# Fitting an antibody to a charged, glycine-bearing ridge on a DUF6915 domain

The chemical problem here is a surface that asks for several things at once. Helices on the target present arginines close to glutamates and an aspartate, with patches of greasy side chain between them. Beside them runs a loop containing two glycines, which offer backbone but no side chain to hold. A binder has to satisfy the charges, cover the greasy patches and follow the loop closely.

The target is a bacterial DUF6915 domain-containing protein, and the binder is an antibody Fv, a heavy and a light variable domain. Every complex and every binding outcome below is computed from models of the two partners together; none of it has been measured.

Target: MAHPYHHAVSSARTFGGQPEEYLPIHNWFDQTKAHLPDVRHRALLHSSFGIFLCEQVFGATLTLATGRQVPVRLIGEQHVREDMGGEIPTVQDWLGDLPLRPWMTRGAARLSEEGT

Starting Fv: VH: EVQLQESGPSLVKPSQTLSLTCSVTGDSVTRLSWSWIRKFPGNKLEYMGYIFTLGSTYYHPSLKSRISITRDTSKNQHYLQLSSVTTEDTATYYCANLYEGYWGEGTLVTVSA VL: DIVLTQSPATLSVTPGDSVSLSCRASQSIDIDLHWYQQKSHESPRLLIKYASSRMSGIPSRFSGSGSGTDFTLSINSVETEDFGMYFCQQGFSKPKTFGGGTKLEIK

This is the structural model for those sequences.
Amino acid sequence: MAHPYHHAVSSARTFGGQPEEYLPIHNWFDQTKAHLPDVRHRALLHSSFGIFLCEQVFGATLTLATGRQVPVRLIGEQHVREDMGGEIPTVQDWLGDLPLRPWMTRGAARLSEEGT
Amino acid sequence: EVQLQESGPSLVKPSQTLSLTCSVTGDSVTRLSWSWIRKFPGNKLEYMGYIFTLGSTYYHPSLKSRISITRDTSKNQHYLQLSSVTTEDTATYYCANLYEGYWGEGTLVTVSA
Amino acid sequence: DIVLTQSPATLSVTPGDSVSLSCRASQSIDIDLHWYQQKSHESPRLLIKYASSRMSGIPSRFSGSGSGTDFTLSINSVETEDFGMYFCQQGFSKPKTFGGGTKLEIK
């Protein structure tokens, strides 16, 4: 069972500082546990898009107590790689075989008609 | 301890398909992503692509039309296929997980008539 | 593609010397730069992740530094087992790329 503290320890070992400085970012990635009952909660944020969102929430860099700046992208990548076996999925990797439904194209159909 | 071992023919004729196997011990082939890297004569290293834990693949754009990386869970193996080879594909081929730093021993494949 | 330029191409040294190997990226890659050692007839061995994070089991005489575009691998007091090829590798953007290598050889 992955606890965000294990990721925070990894971040501190790799980038310096203390694990506690990294916990807010790692907790953010795992907040999706509240929304799905198993490891599939990772489909929500464990992707390249989730890392992009992480940067939007926390900014481009984390400044450690020592003044050292660590790219938030790398912290997010570390979290995702540790959970996903070394690489970072795209959203498409997660969606896989999710079928298109007619209701998904409602706005697009109107735009297409106008653009013709 | 995770160990990787490449196997396959050491000589392949031009225009044929190069096929290599990476045997994984010490972990499941589905728990980690697996990459193929090759080293050309002259020590140039090229990252070829990977098969992801979710089963999807990434291929270097220059190889996309000729490369296939697959896996077999029951054998705990993953595979490289490179079609339409030429002498320029002569290299030592490695399977690896770059993030963890796991590398196989490498296997030299020579493409020659 | 991000090009990594390593210099010098060859370093000839005596055991006990201290050396620095350079890797320069064609664009900023933050600290997403990794160092490998490859001895003759062996597979590459990951020495340092993320510019400066030494892997477990790697001797403390190896250290890495740099960020952005300029990176250095330093070896204090080279030992005979250290001779071989050294490669840098970036993970910042796909495709992942390697530098052309530096050969560390005995003088």
């Amino acid at each position: 069972m992955a606890h965000p503290y294990h990721h925070a320890v990894s971040s501190a070992r790799t980038f310096g500082g203390q694990p506690e400085e990294y916990l807010p970012i790692h907790n953010w990635f795992d907040q999706t546990k509240a929304h799905l009952p198993d490891v599939r909660h990772r489909a929500l944020l464990h992707s390249s898009f989730g890392i992009f969102l992480c940067e939007q929430v926390f900014g481009a860099t984390l400044t450690l107590a020592t003044g050292r700046q660590v790219p938030v992208r790398l912290i997010g990548e570390q979290h995702v790689r540790e959970d996903m076996g070394g690489e970072i999925p795209t959203v498409q990797d997660w969606l896989g075989d999710l079928p298109l439904r007619p209701w998904m194209t409602r706005g697009a159909a109107r735009l297409s008609e106008e653009g013709t | 301890e995770v160990q990787l071992q490449e196997s396959g023919p050491s000589l392949v004729k031009p225009s044929q398909t190069l096929s290599l196997t990476c045997s994984v011990t010490g972990d499941s082939v589905t728990r980690l992503s697996w990459s193929w890297i090759r080293k050309f004569p002259g020590n140039k290293l090229e990252y070829m692509g990977y098969i992801f834990t979710l089963g999807s693949t990434y291929y270097h754009p220059s190889l996309k039309s000729r490369i296939s990386i697959t896996r077999d869970t029951s054998k705990n193996q993953h595979y490289l296929q490179l079609s339409s080879v030429t002498t320029e594909d002569t290299a030592t081929y490695y399977c690896a997980n770059l993030y963890e730093g796991y590398w196989g021993e490498g296997t030299l494949v020579t493409v020659s008539a | 593609d991000i090009v990594l330029t390593q210099s010098p191409a060859t370093l000839s040294v005596t055991p006990g010397d201290s050396v620095s190997l350079s890797c320069r990226a064609s664009q900023s890659i933050d600290i997403d730069l990794h160092w490998y050692q490859q001895k003759s007839h062996e597979s590459p061995r990951l020495l340092i992740k993320y510019a400066s994070s030494r892997m477990s089991g790697i001797p403390s005489r190896f250290s890495g530094s740099g960020s952005g575009t300029d990176f250095t691998l330093s070896i204090n007091s080279v030992e005979t087992e250290d001779f071989g090829m050294y490669f840098c590798q970036q993970g910042f953007s796909k495709p992942k790329t390697f530098g052309g290598g530096t050969k560390l050889e005995i003088k």

Binder residues carry the prefix H: or L: for their chain; residues without a prefix belong to the target. Numbering simply counts along each chain.

In the starting model, the heavy chain sits over the Gly85 to Pro89 loop and the helix ends around it, Met84 on one side and Asp93 and Trp94 on the other. The light chain covers Thr14, Phe15, Arg73 and Leu74, and its L:Lys96 forms a salt bridge with Glu87 while lying close to Arg81, a like charge. Each variant below is judged against the working design, meaning the best one so far.

## The third heavy loop and the two Tyr50 positions

The first variant is H:Glu100Tyr, in the third heavy-chain loop. The glutamate has no steady contact with the target. The replacement is predicted to be beneficial, so H:Tyr100 joins the working design. The new ring lightly touches Arg81, Glu82, Gly85 and Gly86. These contacts are too thin to explain the gain fully, though a broad aromatic side chain may suit this mixed surface better than an idle acid.

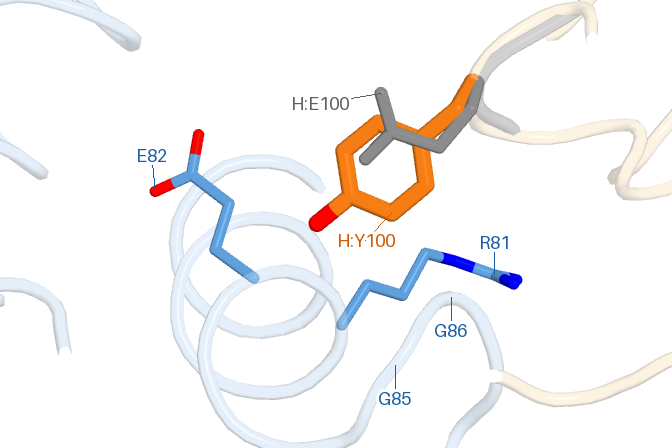
Close-up of H:Glu100Tyr with Arg81, Glu82, Gly85 and Gly86: old side chain gray, new one orange, target residues blue. Throughout, dashed lines are the polar contacts of just the one model drawn; the description keeps to bonds found in a majority of the models.

Next comes H:Tyr50Lys, in the second heavy-chain loop, where the tyrosine lies against Glu87. A lysine could pair with that acid. Even so, the variant is expected to reduce affinity, and H:Tyr50 stays. The lysine does form the salt bridge and still touches Glu87. Nearby, H:Leu54 gains contact with Pro89 while H:Phe52 loses Met84. The contacts don't settle the matter; perhaps the new charge pair doesn't repay the loss of the aromatic ring.

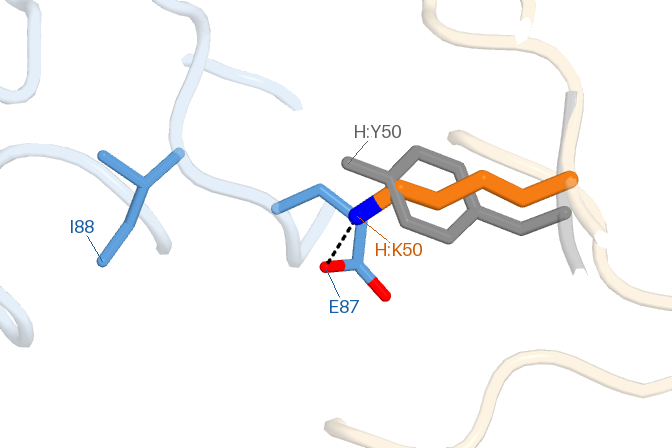
Close-up of H:Tyr50Lys, with Glu87 and Ile88 of the target.

The light chain has its own tyrosine at position 50, in its second loop, resting on Thr14, Phe15 and Leu74. The variant is L:Tyr50His. It is predicted to be deleterious, and the tyrosine is kept. Histidine holds on to Thr14 but no longer packs against Phe15 or Leu74. The likely reason is size and polarity: a smaller, more polar ring covers less of a greasy patch.

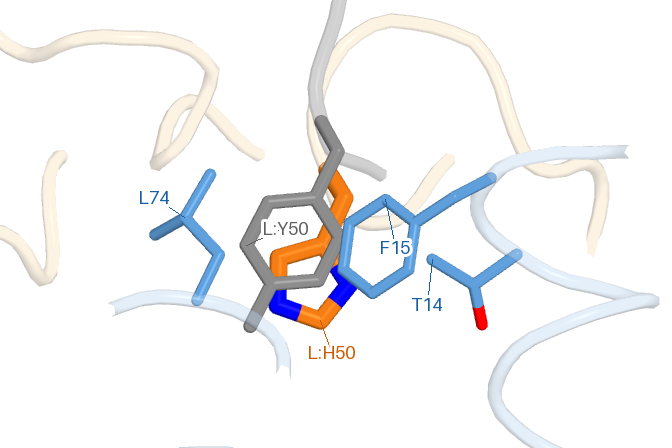
Close-up of L:Tyr50His, with Thr14, Phe15 and Leu74 of the target.

## Around Gly85 and Arg81

H:Arg31 belongs to the first heavy-chain loop and only grazes Gly85. The variant H:Arg31His is predicted to be neutral, and the working design keeps its arginine. Histidine grazes the same glycine just as lightly. A side chain with so little to hold probably has little to lose.

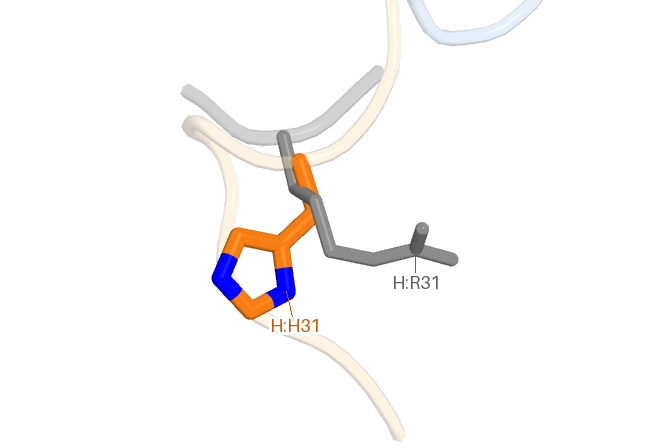
Close-up of H:Arg31His, where no target residue is close enough to be drawn.

Two positions along, H:Ser33 is much more involved: its backbone hydrogen-bonds with the backbone of Gly85, and the residue sits against Glu87. The variant is H:Ser33Arg, which brings a positive charge towards that glutamate. It is expected to reduce affinity severely, so the serine remains. The model gives no trustworthy placement for the new arginine, so its contacts can't be read. A plausible cause is bulk, since a long side chain has to fit where a small one lay close to the loop.

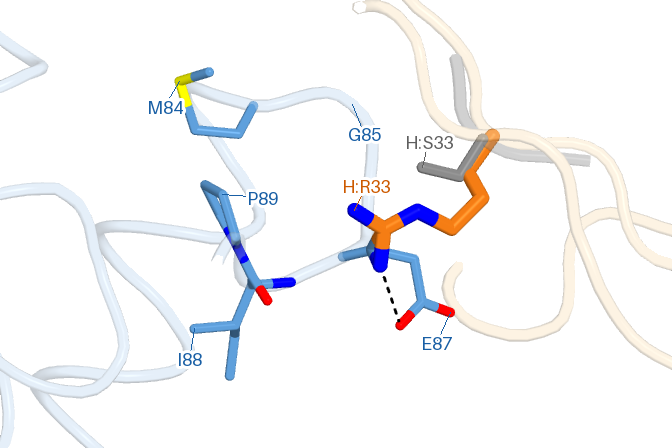
Close-up of H:Ser33Arg, with Met84, Gly85, Glu87, Ile88 and Pro89 of the target.

In the third heavy-chain loop, H:Tyr99 packs against Arg81 and Gly86. H:Tyr99Trp exchanges one aromatic side chain for a larger one. The prediction is neutral, and the tyrosine stays. Tryptophan keeps both partners and adds Gln78, yet the extra contact brings no predicted gain. Tyrosine may already supply the aromatic surface that this spot can use.

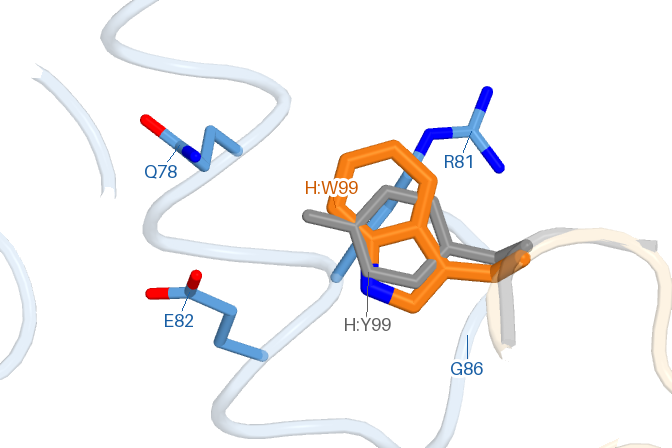
Close-up of H:Tyr99Trp, with Gln78, Arg81, Glu82 and Gly86 of the target.

## The third light loop, then the heavy loops over Gly85 and Asp93

L:Gly91 lies in the third light-chain loop and makes no steady contact. The variant L:Gly91Asp puts an acid there. It is expected to enhance affinity, and L:Asp91 is carried forward. The aspartate forms a salt bridge with Arg81, the probable source of the gain. There is some cost elsewhere, as H:Phe52 loses its contact with Ile88 and L:Ile31 its contact with Phe15.

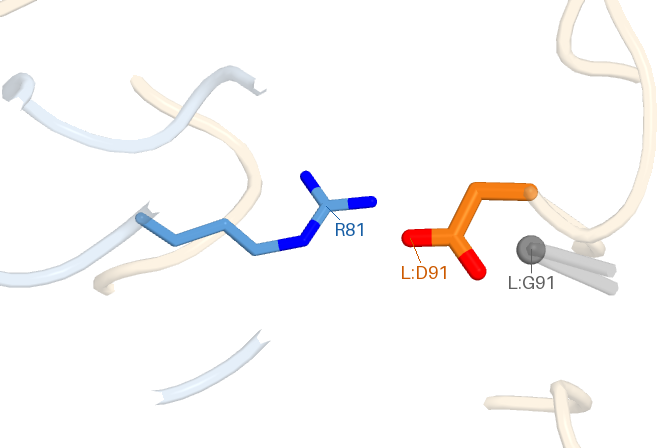
Close-up of L:Gly91Asp, with Arg81 of the target.

Back at H:Ser33, with its backbone bond to Gly85 and its contact with Glu87, the variant is H:Ser33Pro. The predicted effect is strongly deleterious, and the serine is retained. Proline still touches Gly85 and Glu87, but the backbone hydrogen bond is gone. H:Thr53 also loses its hydrogen bond to the backbone of Met84, and H:Leu54 its packing there. Proline is rigid and has no backbone N–H, which probably makes it a poor fit where the loop relies on backbone pairing.

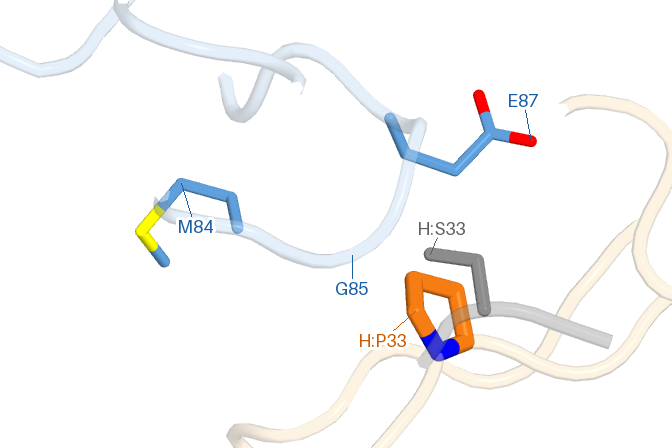
Close-up of H:Ser33Pro, with Met84, Gly85 and Glu87 of the target.

Its neighbour H:Leu32 packs on Gly85. The variant H:Leu32Gly removes that side chain altogether. A large loss of affinity is expected, and the leucine stays. Glycine merely grazes Gly85, and the changes spread: H:Asn97 loses its hydrogen bond to the Gly85 backbone, H:Phe52 lets go of Asp93 and H:Leu54 of Met84. A new hydrogen bond from H:Ser33 to Glu87 doesn't make up for this. Without a side chain at 32, the heavy loops may lose some of the bulk that keeps them seated.

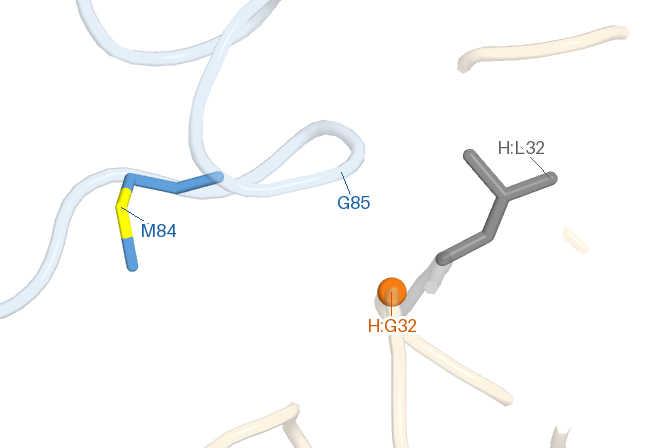
Close-up of H:Leu32Gly, with Met84 and Gly85 of the target.

H:Phe52, in the second heavy-chain loop, now packs on Met84, Glu87, Pro89 and Asp93. The variant H:Phe52Asn replaces this large aromatic with a small polar amide. It is predicted to be beneficial, and H:Asn52 enters the working design. The asparagine gives up the broad packing and hydrogen-bonds to Asp93. Around it, H:Leu54 picks up Pro89 and H:Ser56 packs on Asp93. A polar side chain probably suits the acid better than a greasy ring does, while H:Leu54 takes over some of the greasy contact.

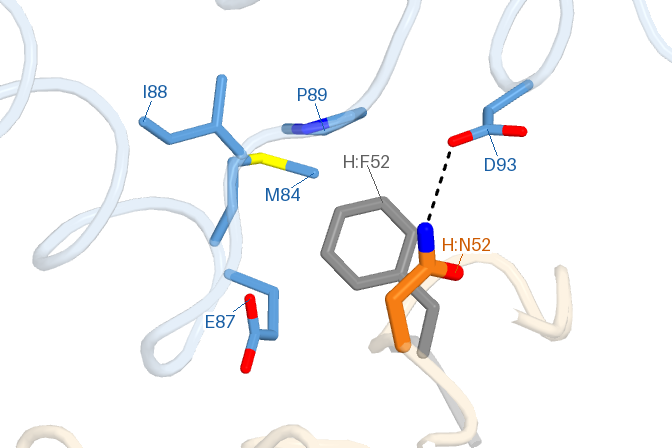
Close-up of H:Phe52Asn, with Met84, Glu87, Ile88, Pro89 and Asp93 of the target.

## The first loops of both chains and the edge near Arg13

L:Asp32, in the first light-chain loop, forms a salt bridge with Arg73 but also lies near Glu77, another acid. The variant is L:Asp32Ser. It is predicted to be neutral, and the aspartate is left in place. Serine only skims Arg73 and Leu74, while L:Ile31 regains Phe15. Losing an attraction and a repulsion together may roughly cancel out.

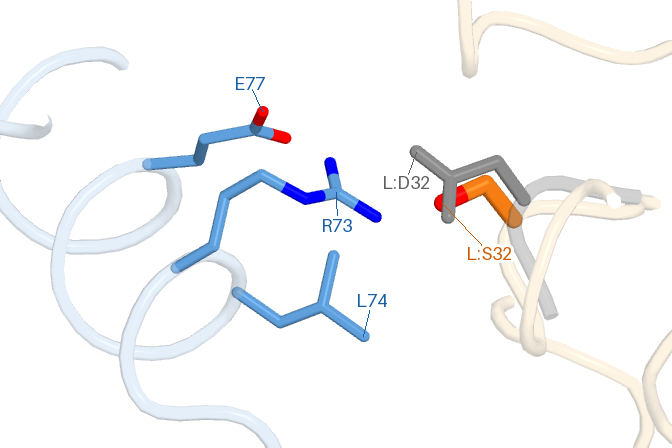
Close-up of L:Asp32Ser, with Arg73, Leu74 and Glu77 of the target.

H:Ser33 comes up again, this time as H:Ser33Ala, which removes only the hydroxyl. The old contacts are the backbone bond to Gly85 and the packing on Glu87. No real change is predicted, and the working design keeps serine. Alanine reproduces both contacts, which suggests that the hydroxyl contributes little and that a small side chain is what matters.

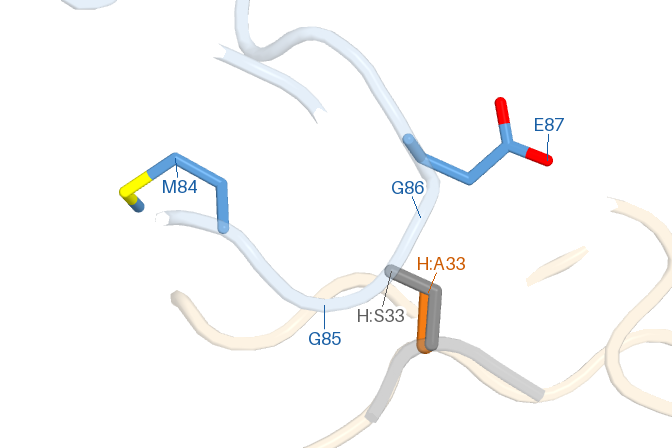
Close-up of H:Ser33Ala, with Met84, Gly85, Gly86 and Glu87 of the target.

L:Arg54, at the edge of the second light-chain loop, has no steady contact. In L:Arg54Phe an aromatic ring takes its place. The prediction is again neutral, and the arginine stays. The ring only skims Arg13, probably too light a touch to matter.

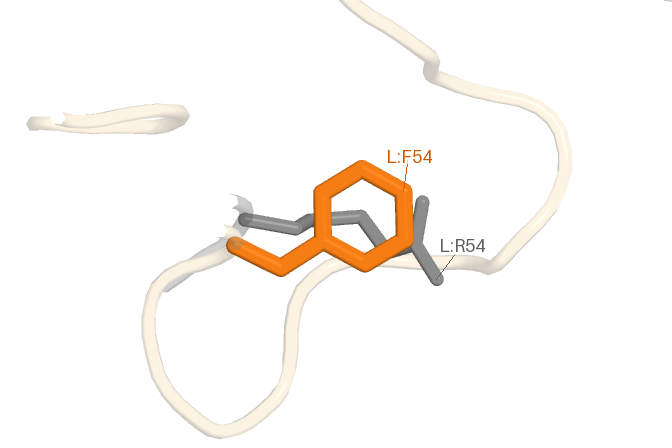
Close-up of L:Arg54Phe, where no target residue is close enough to be drawn.

H:Arg31, still just grazing Gly85, is next replaced by a shorter, uncharged side chain in H:Arg31Asn. Predicted affinity stays about level, and the arginine is kept. Asparagine grazes the glycine as well. As with histidine, the likeliest reading is that this position has little grip on the target.

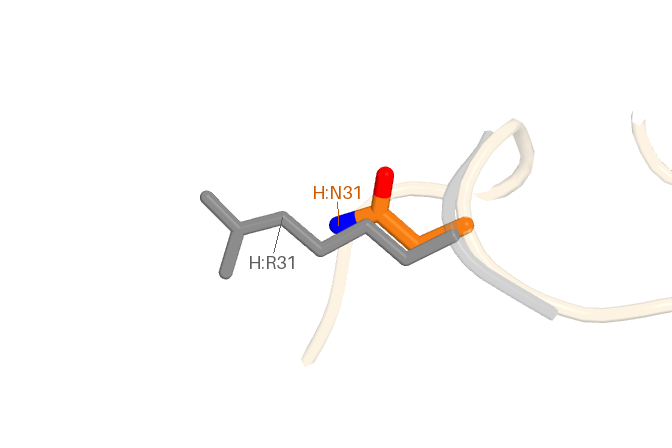
Close-up of H:Arg31Asn, where no target residue is close enough to be drawn.

H:Ser33Glu tests an acid in the spot that pairs with the Gly85 backbone and packs on Glu87. This variant is predicted to be deleterious, and serine stays. The backbone bond survives and Gly86 is added to the packing, but the new glutamate sits close to Glu87. Repulsion between like charges is a reasonable explanation, on top of the added bulk.

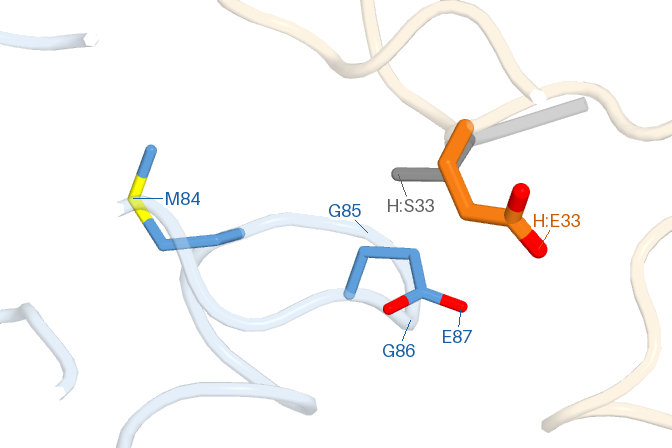
Close-up of H:Ser33Glu, with Met84, Gly85, Gly86 and Glu87 of the target.

At H:Leu32, which packs on Gly85, the variant H:Leu32Gln keeps a fair-sized side chain but makes it polar. It is predicted to be neutral, and leucine remains. Glutamine touches Gly85 only lightly, yet H:Tyr100 now packs there and H:Ser33 gains a hydrogen bond to the backbone of Met84. Those neighbouring gains may offset the weaker contact.

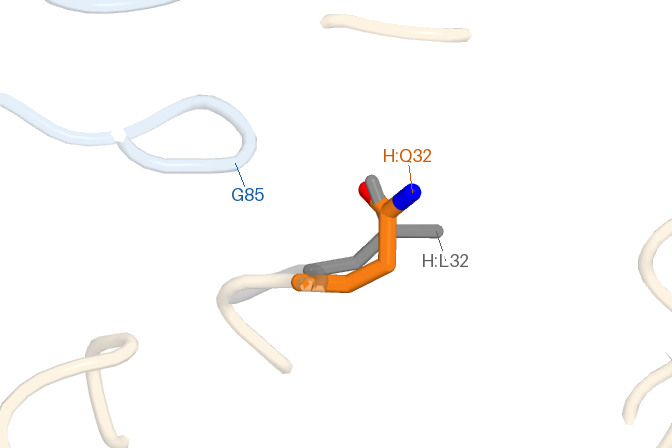
Close-up of H:Leu32Gln, with Gly85 of the target.

L:Asp30, the other acid paired with Arg73, becomes a neutral amide in L:Asp30Gln. The outcome is predicted to be neutral, and the aspartate is kept. Glutamine trades the salt bridge for a hydrogen bond to Arg73, and the backbone of L:Arg54 gains one to Arg13. A polar partner for the arginine may be enough here, particularly with L:Asp32 still beside it.

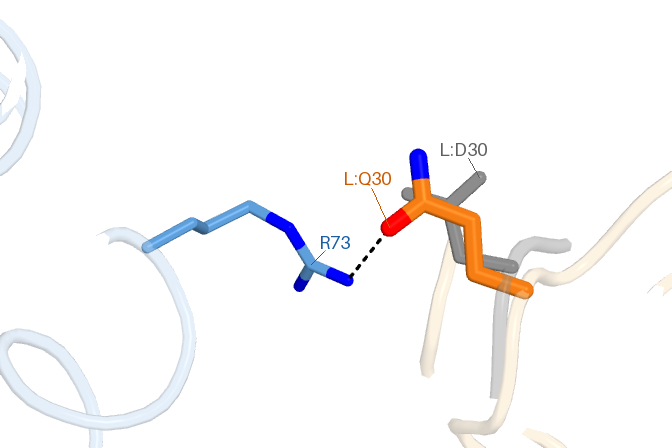
Close-up of L:Asp30Gln, with Arg73 of the target.

The overall best is therefore the working design carrying H:Glu100Tyr/L:Gly91Asp/H:Phe52Asn. It is predicted to bind far better than the starting Fv, and its modelled interface is a confident one.

Final Fv: VH: EVQLQESGPSLVKPSQTLSLTCSVTGDSVTRLSWSWIRKFPGNKLEYMGYINTLGSTYYHPSLKSRISITRDTSKNQHYLQLSSVTTEDTATYYCANLYYGYWGEGTLVTVSA VL: DIVLTQSPATLSVTPGDSVSLSCRASQSIDIDLHWYQQKSHESPRLLIKYASSRMSGIPSRFSGSGSGTDFTLSINSVETEDFGMYFCQQDFSKPKTFGGGTKLEIK

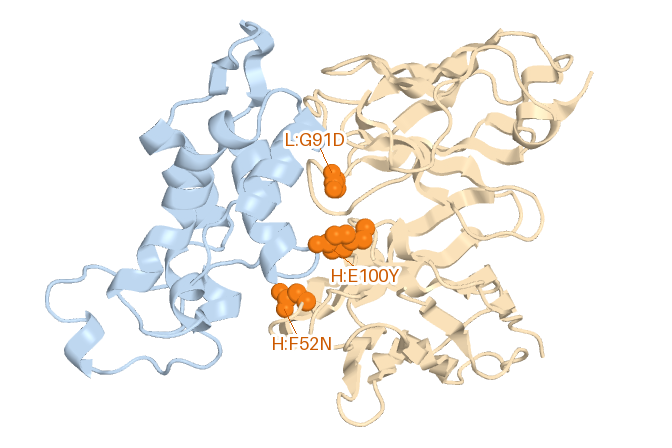
The whole final complex, target pale blue and binder pale orange, with the side chains that differ from the start shown as orange spheres.

## What this target wants from a binder

The predictions favor a close, small fit at H:33, beside Gly85 and Glu87. Serine and alanine do equally well there, glutamate is worse, and arginine and proline are far worse. At H:32 they favor some side chain: leucine and glutamine rank alike, while glycine costs a great deal.

Charge helps when it has the right partner. An acid at L:91 is favored opposite Arg81, and a polar side chain at H:52 opposite Asp93. Yet a salt bridge is no guarantee, since lysine at H:50 gains one with Glu87 and is still predicted to be worse than tyrosine. Around Arg73, L:30 and L:32 each tolerate losing their charge singly; losing both at once is untested.

Aromatic side chains are favored at L:50, over Phe15 and Leu74, and at H:50. At H:99 either tyrosine or tryptophan serves, and at H:100 tyrosine is preferred to glutamate, for reasons the contacts only partly show. H:31 and L:54 seem to matter little in the replacements tried. What the predictions advise against is bulk, like charge or proline at H:33, an empty position at H:32, and giving up a well-packed tyrosine for a smaller or charged side chain.